Designing a minibinder against ribosomal protein bL9

The target is large ribosomal subunit protein bL9 from Pelobacter propionicus: MKVILKENIDTLGHIGDIVKVAPGYARNYLLPKGLAVEATEKNAKALEHVKRQMAYRKDKVTQAAKLLLAKLEGITVELVHQAGVEGKLFGSVTNMEIAAFLKEKGVDIDRKKIALAEPIKQVGEYSVPVKLHPEVTASLKVNVSAPAAAE

The starting binder has 74 residues: DSEEEFMRRLQELLEMYFMRMRLLQKAEAEALRRASPEEREEIEAEFEELMDKASKRFMRRVLDVMEEQQRAEQ

The two are predicted to dock like this:
């Protein structure tokens, strides 16, 4: 007789396991005591659905963070700002402008997750951390350049 | 008492489970943000245990619903 365990039972298995037991053991002990439920086709199907949903959602959250990491590492943020003689910008680049560039590329990131310690005030190449998940941080490439002079 | 009601109860339990897991993940992220390097492994182990306990509690609720449905059908 097959039953689904409602508790961890040392000799049988863990909660949610389908186990085969002697029919008398099930009918006289496990079922009346509420330690198991009968593994009918309906109950086994419902349990498998629940287990599949639990596993799918866990994997999806982890994979979403990794996919976003891959997208960000494939993007170089190209910003053109007016600059003076020594490459000093007339303004600055903020995490808001970086987030706007990413949104235009189809990546919607909260600007607070872009870890820009201070506004960029020089032309150059920068590597800006983006916190996607507690254990997933992307390194975003940001190029700030001045317009080419017309000749 | 229908199969539709049984599946609706399971879906409600699933939604509550996913909400709980999301809250635990958010709390873990905040704790790790403030943690020293020495504290990270302990915090990660603590939250892994909390998530495991939440998963086991959810499974018991699912199995309780199954038992209630079976008894009502007899």
């Amino acid at each position: 007789m097959k039953v689904i365990l409602k508790e961890n039972i040392d000799t049988l298995g863990h909660i949610g396991d389908i186990v085969k037991v002697a029919p008398g053991y099930a009918r006289n002990y496990l079922l009346p005591k509420g330690l198991a439920v009968e593994a009918t086709e309906k109950n086994a199907k419902a349990l498998e659905h629940v287990k599949r949903q639990m596993a799918y959602r866990k994997d999806k959250v982890t994979q979403a963070a990794k996919l976003l990491l891959a997208k960000l590492e494939g993007i170089t943020v190209e910003l053109v700002h007016q600059a003076g003689v020594e490459g000093k910008l007339f303004g600055s680049v903020t995490n808001m402008e970086i987030a706007a560039f990413l949104k235009e590329k189809g990546v919607d990131i909260d600007r607070k997750k872009i870890a820009l310690a201070e506004p960029i005030k020089q032309v150059g190449e920068y590597s800006v951390p983006v916190k996607l998940h507690p254990e997933v941080t992307a390194s975003l490439k940001v190029n700030v350049s001045a317009p080419a002079a017309a000749e | 008492d229908s199969e539709e009601e049984f599946m609706r109860r399971l879906q409600e339990l699933l939604e509550m489970y996913f909400m709980r897991m999301r809250l635990l993940q958010k709390a873990e992220a905040e704790a790790l943000r403030r943690a020293s390097p020495e504290e990270r492994e302990e915090i990660e182990a603590e939250f892994e245990e909390l998530m495991d306990k939440a998963s086991k509690r959810f499974m018991r609720r699912v199995l309780d619903v199954m038992e209630e449905q079976q008894r009502a059908e007899q």

All structures and binding outcomes here are predictions, with no experiments behind them.

The first design is Y17F/A29P/E67L. In binder helix 1, Y17 rests on target M54 and A29 on target P134; in helix 2, E67 touches target V37 and forms a salt bridge with target K6. The predicted outcome is a loss of binding, so the starting binder remains the parent sequence. No reliable pose emerges. A proline in a helix and a lost salt bridge are both plausible causes, but the mutations cannot be separated.

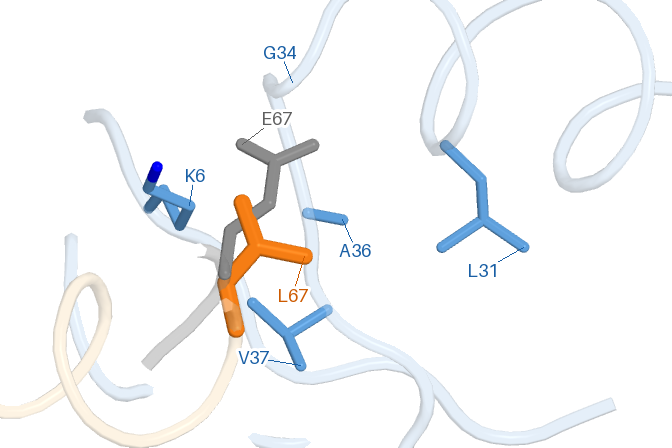
E67L near target K6 and V37, with the old side chain gray, the new one orange and target residues blue. Each close-up shows one of several predicted models, with close polar atoms joined by dashes; only those that persist from model to model count as bonds in the text.

M7Y changes a helix 1 residue with no steady target contact. With M7Y, predicted binding comes out about equal to that of the parent sequence, which is kept. The tyrosine only grazes target K42 and A46, probably burying too little surface to matter.

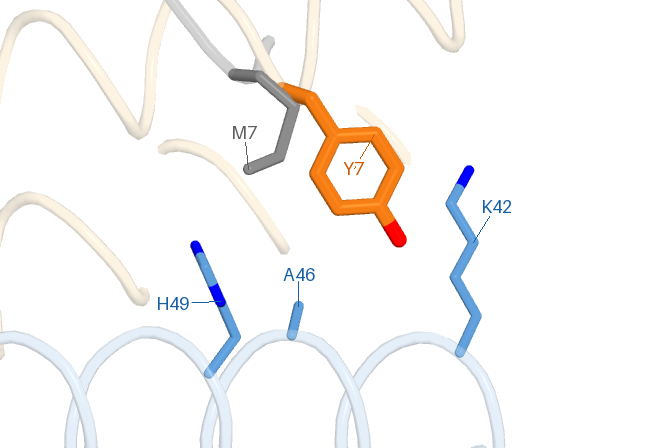
M7Y near target K42, A46 and H49.

L14H replaces a helix 1 leucine that lies against target Q53. Engineered into the parent sequence, it is predicted to preserve binding, and is not adopted. Histidine hardly reaches Q53, suggesting that this contact contributes little.

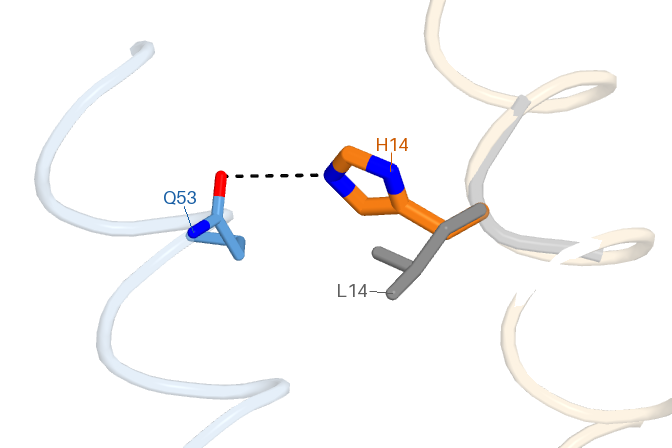
L14H beside target Q53, with the old binder laid onto the new pose.

L14Y/E44Y/L63V alters L14 again, plus two helix 2 residues: E44, with no steady contact, and L63, which nestles against target I4, K6 and I15. This variant is predicted to bind far less tightly than the parent sequence, and its pose is uncertain. Valine is shorter and less suited to helices than leucine and may leave that patch poorly filled, though either tyrosine could also be responsible.

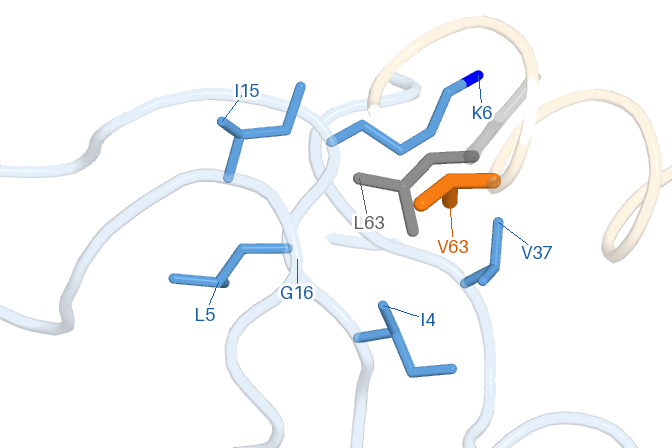
L63V near target I4, K6 and I15.

Q69E changes a helix 2 glutamine that just brushes target K42. The prediction puts it ahead, and it becomes the parent sequence. E69 has no steady target contact, so the contacts do not explain the gain; a longer-range attraction to the lysine is one possibility.

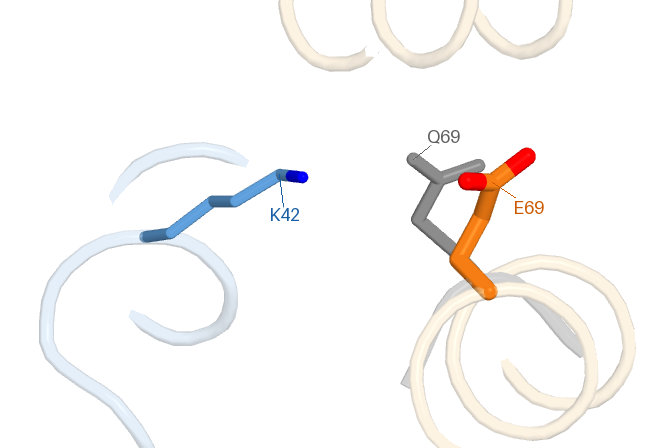
Q69E near target K42.

M66I replaces a helix 2 methionine that lies across target N43, A46 and L47. The predicted outcome is a loss of binding. Isoleucine keeps only N43, although binder L14 picks up target V50. A short, branched side chain probably cannot cover this helical surface as flexible methionine does.

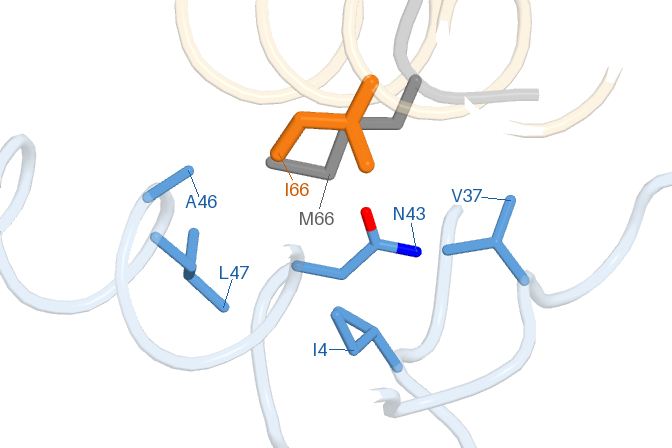
M66I near target N43, A46 and L47.

Q11Y/E41K/M66I combines that mutation with changes at Q11 in helix 1, which skims target H49, and E41 in helix 2, which has no steady contact. With all three, predicted binding comes out weaker than for the parent sequence. Y11 packs against and hydrogen-bonds to H49, K41 stays free, and I66 reaches target N43 and L47 but not A46. Binder L10 gains target V50, while binder F18 loses target Q53. The new contacts apparently do not make up for losing the methionine.

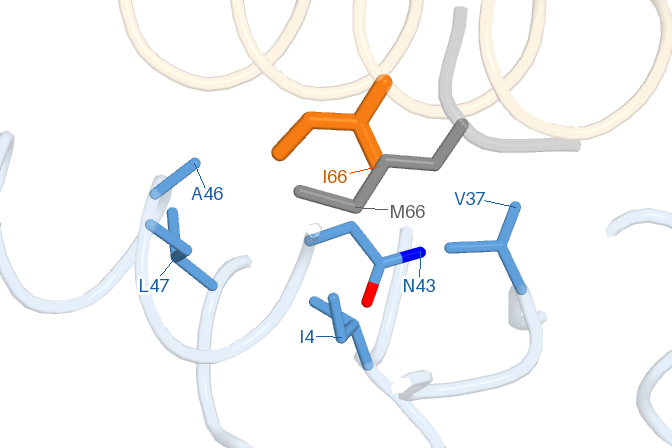
M66I, within the triple mutant, near target N43, A46 and L47.

Q70Y replaces a helix 2 glutamine that hydrogen-bonds to the backbone of E38, in a target strand. The mutation is predicted to loosen binding. Tyrosine makes a different hydrogen bond to E38 and leans on target E38 and T40. The original backbone bond seems to be worth more than the added packing.

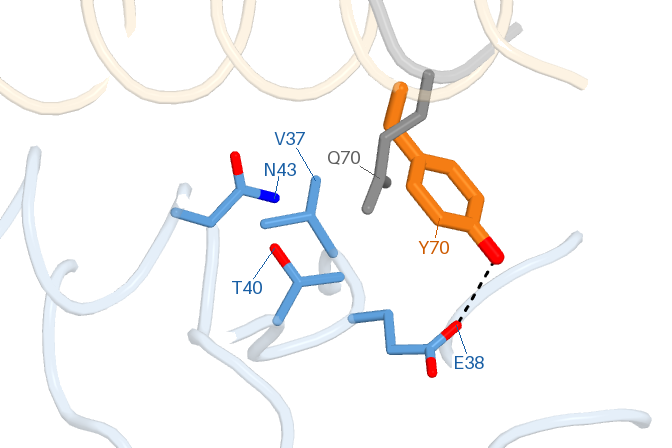
Q70Y near target E38 and T40.

K26M changes a helix 1 lysine with no steady target contact. The variant is predicted to bind about as tightly as the parent sequence, which stays. Methionine finds no partner either, and the loss of a like-charge approach between binder R22 and target R57 brings no evident benefit.

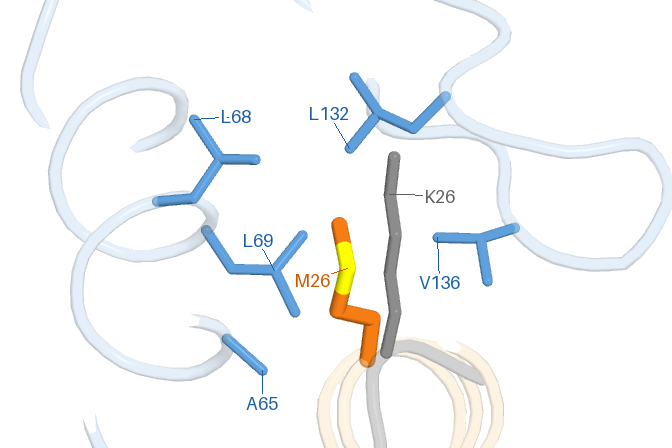
K26M with target A65, L68 and L69, the old binder laid onto the new pose.

Q70E puts an acid in place of the amide that bonds to the target E38 backbone. It is predicted to fall behind the parent sequence. E70 hydrogen-bonds to target N43 but sits close to the negative E38, and binder M59 loses target G16. A carboxylate cannot donate a hydrogen bond, and repulsion probably adds to the cost.

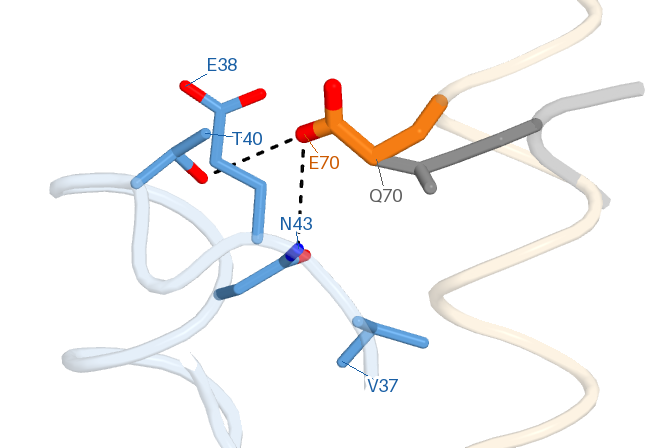
Q70E near target E38 and N43.

Q70A trims the same glutamine to a methyl group. The predicted outcome is a loss of binding. Alanine makes no steady contact, and since it adds neither bulk nor charge, the result suggests that the backbone bond itself is valuable.

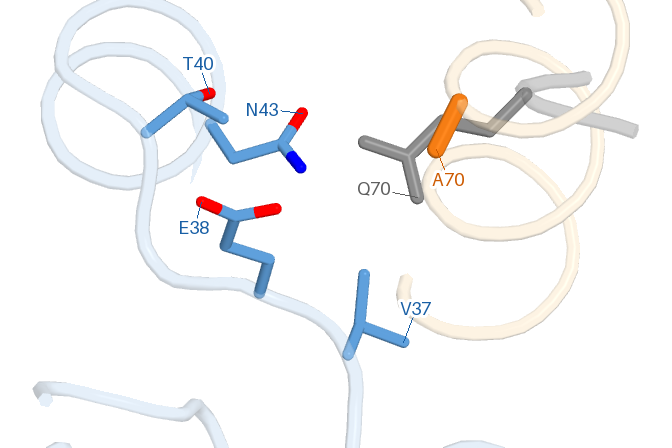
Q70A near target E38, T40 and N43.

In A29G/V62T/D64N, binder A29 has no steady contact in the current parent sequence, while in helix 2, V62 sits on target V50 and D64 forms a salt bridge with target K6. With these mutations, predicted binding comes out weaker. G29 touches nothing steadily, T62 scarcely meets V50, and N64 keeps a hydrogen bond to K6 without the charge pairing. Poorer packing, weaker attraction and a helix loosened by glycine could each contribute.

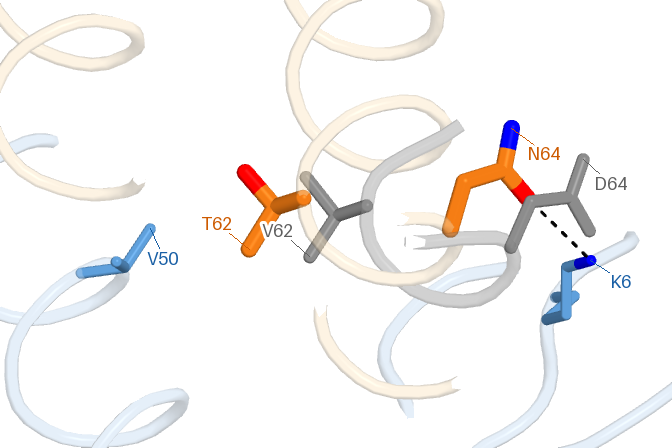
D64N and V62T near target K6 and V50.

F58V/E69Q/Q70N lies entirely in helix 2, where F58 presses on target V50 and M54, E69 has no steady contact, and Q70 bonds to the target E38 backbone. Together the mutations are predicted to tighten binding, and this becomes the parent sequence. V58 makes no steady contact, the restored Q69 brushes target K42, and N70 keeps the backbone bond. Binder E3, L14 and Q25 gain contacts with target K42, V50 and V61, respectively. Smaller side chains may let helix 1 settle closer, but no single mutation can be credited.

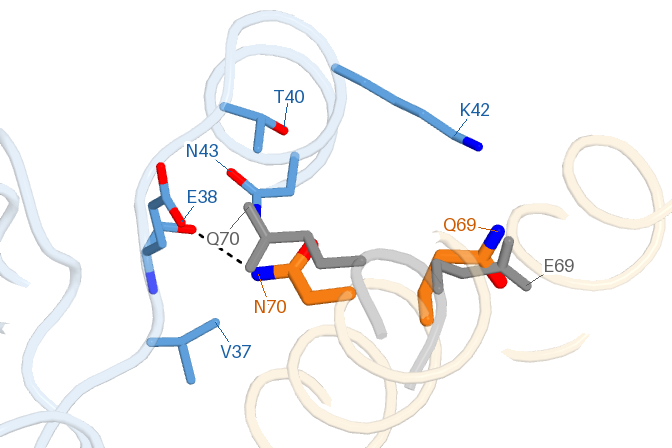
Q70N and E69Q near target E38 and K42.

V58F/M59Q/E67L restores phenylalanine at the non-contacting V58 and changes two helix 2 neighbors of the target: M59, which packs against its I15, G16, L47 and K51, and E67, which meets its K6 and V37. The variant is predicted to bind far less tightly than the parent sequence, with no trustworthy pose. Polar glutamine probably suits the largely nonpolar site poorly. E67L again removes a salt bridge, though it has not been tried alone.

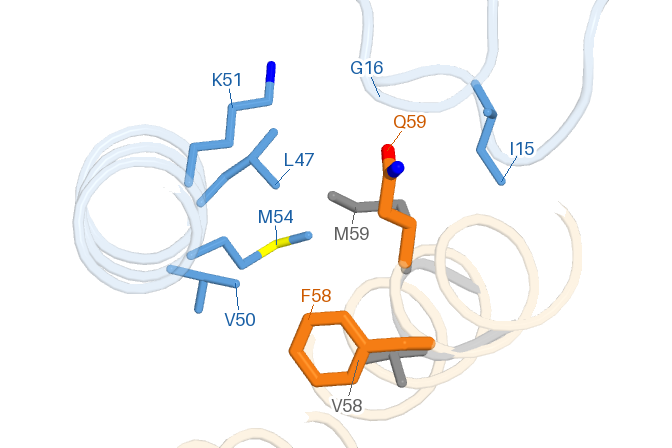
M59Q and V58F near target I15, L47, V50 and M54.

N70Y replaces the binder asparagine that now bonds to the target E38 backbone. The prediction places it far behind the parent sequence. As before, tyrosine hydrogen-bonds to E38 and packs against target E38 and T40, but gives up the backbone bond. Both backgrounds thus point to a preference for an amide.

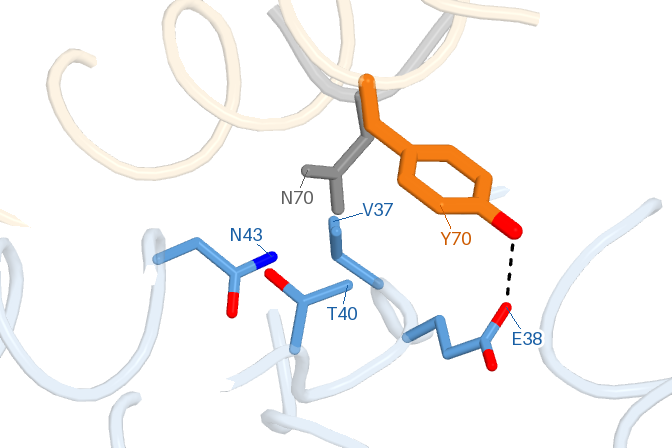
N70Y near target E38 and T40.

A29E changes a helix 1 alanine that now touches target V136. The predicted outcome is a gain in binding, and the mutation is kept. E29 lies against target L68, while binder R40 and M51 gain contacts with target L69 and V61. No salt bridge appears at E29, so the benefit may come from better seating along the target's long helix.

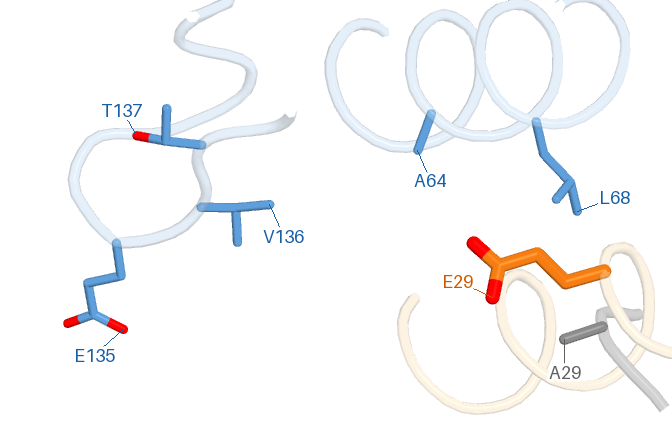
A29E near target A64, L68 and V136.

The best design carries A29E/F58V/Q70N. It has a confidently modelled interface and is predicted to bind far better than the start: DSEEEFMRRLQELLEMYFMRMRLLQKAEEEALRRASPEEREEIEAEFEELMDKASKRVMRRVLDVMEEQNRAEQ

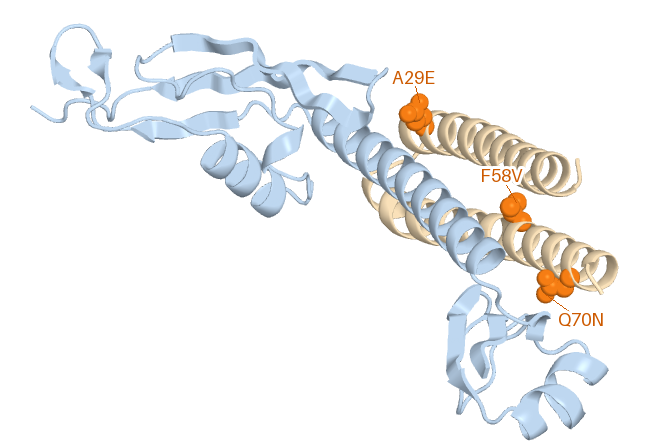
The final complex, target pale blue and binder pale orange, with side chains that differ from the start as orange spheres.

For this target, the predictions favor a nonpolar center on binder helix 2: methionine at 66 across target N43, A46 and L47, methionine at 59 against target I15 and L47, and leucine at 63 against target I4 and I15. Beside it, they favor acids at binder 64 and 67 to pair with target K6, and an amide at 70 to bond with the target E38 backbone. The evidence is firmest for 66 and 70, which were mutated alone.

The best model also follows the target's long helix, with binder F6, L14, Y17, F18 and M21 packing between target K42 and K58, a small valine at binder 58 on target M54, and binder E29 on target L68. Salt bridges join binder E48 and D52 to target K58, binder R40 to target E73, and binder E73 to target K42. The predictions argue against tyrosine, glutamate or alanine at binder 70 and isoleucine at 66. More tentatively, they discourage shrinking L63, making M59 or V62 polar, removing the acids facing target K6, and putting proline or glycine into helix 1.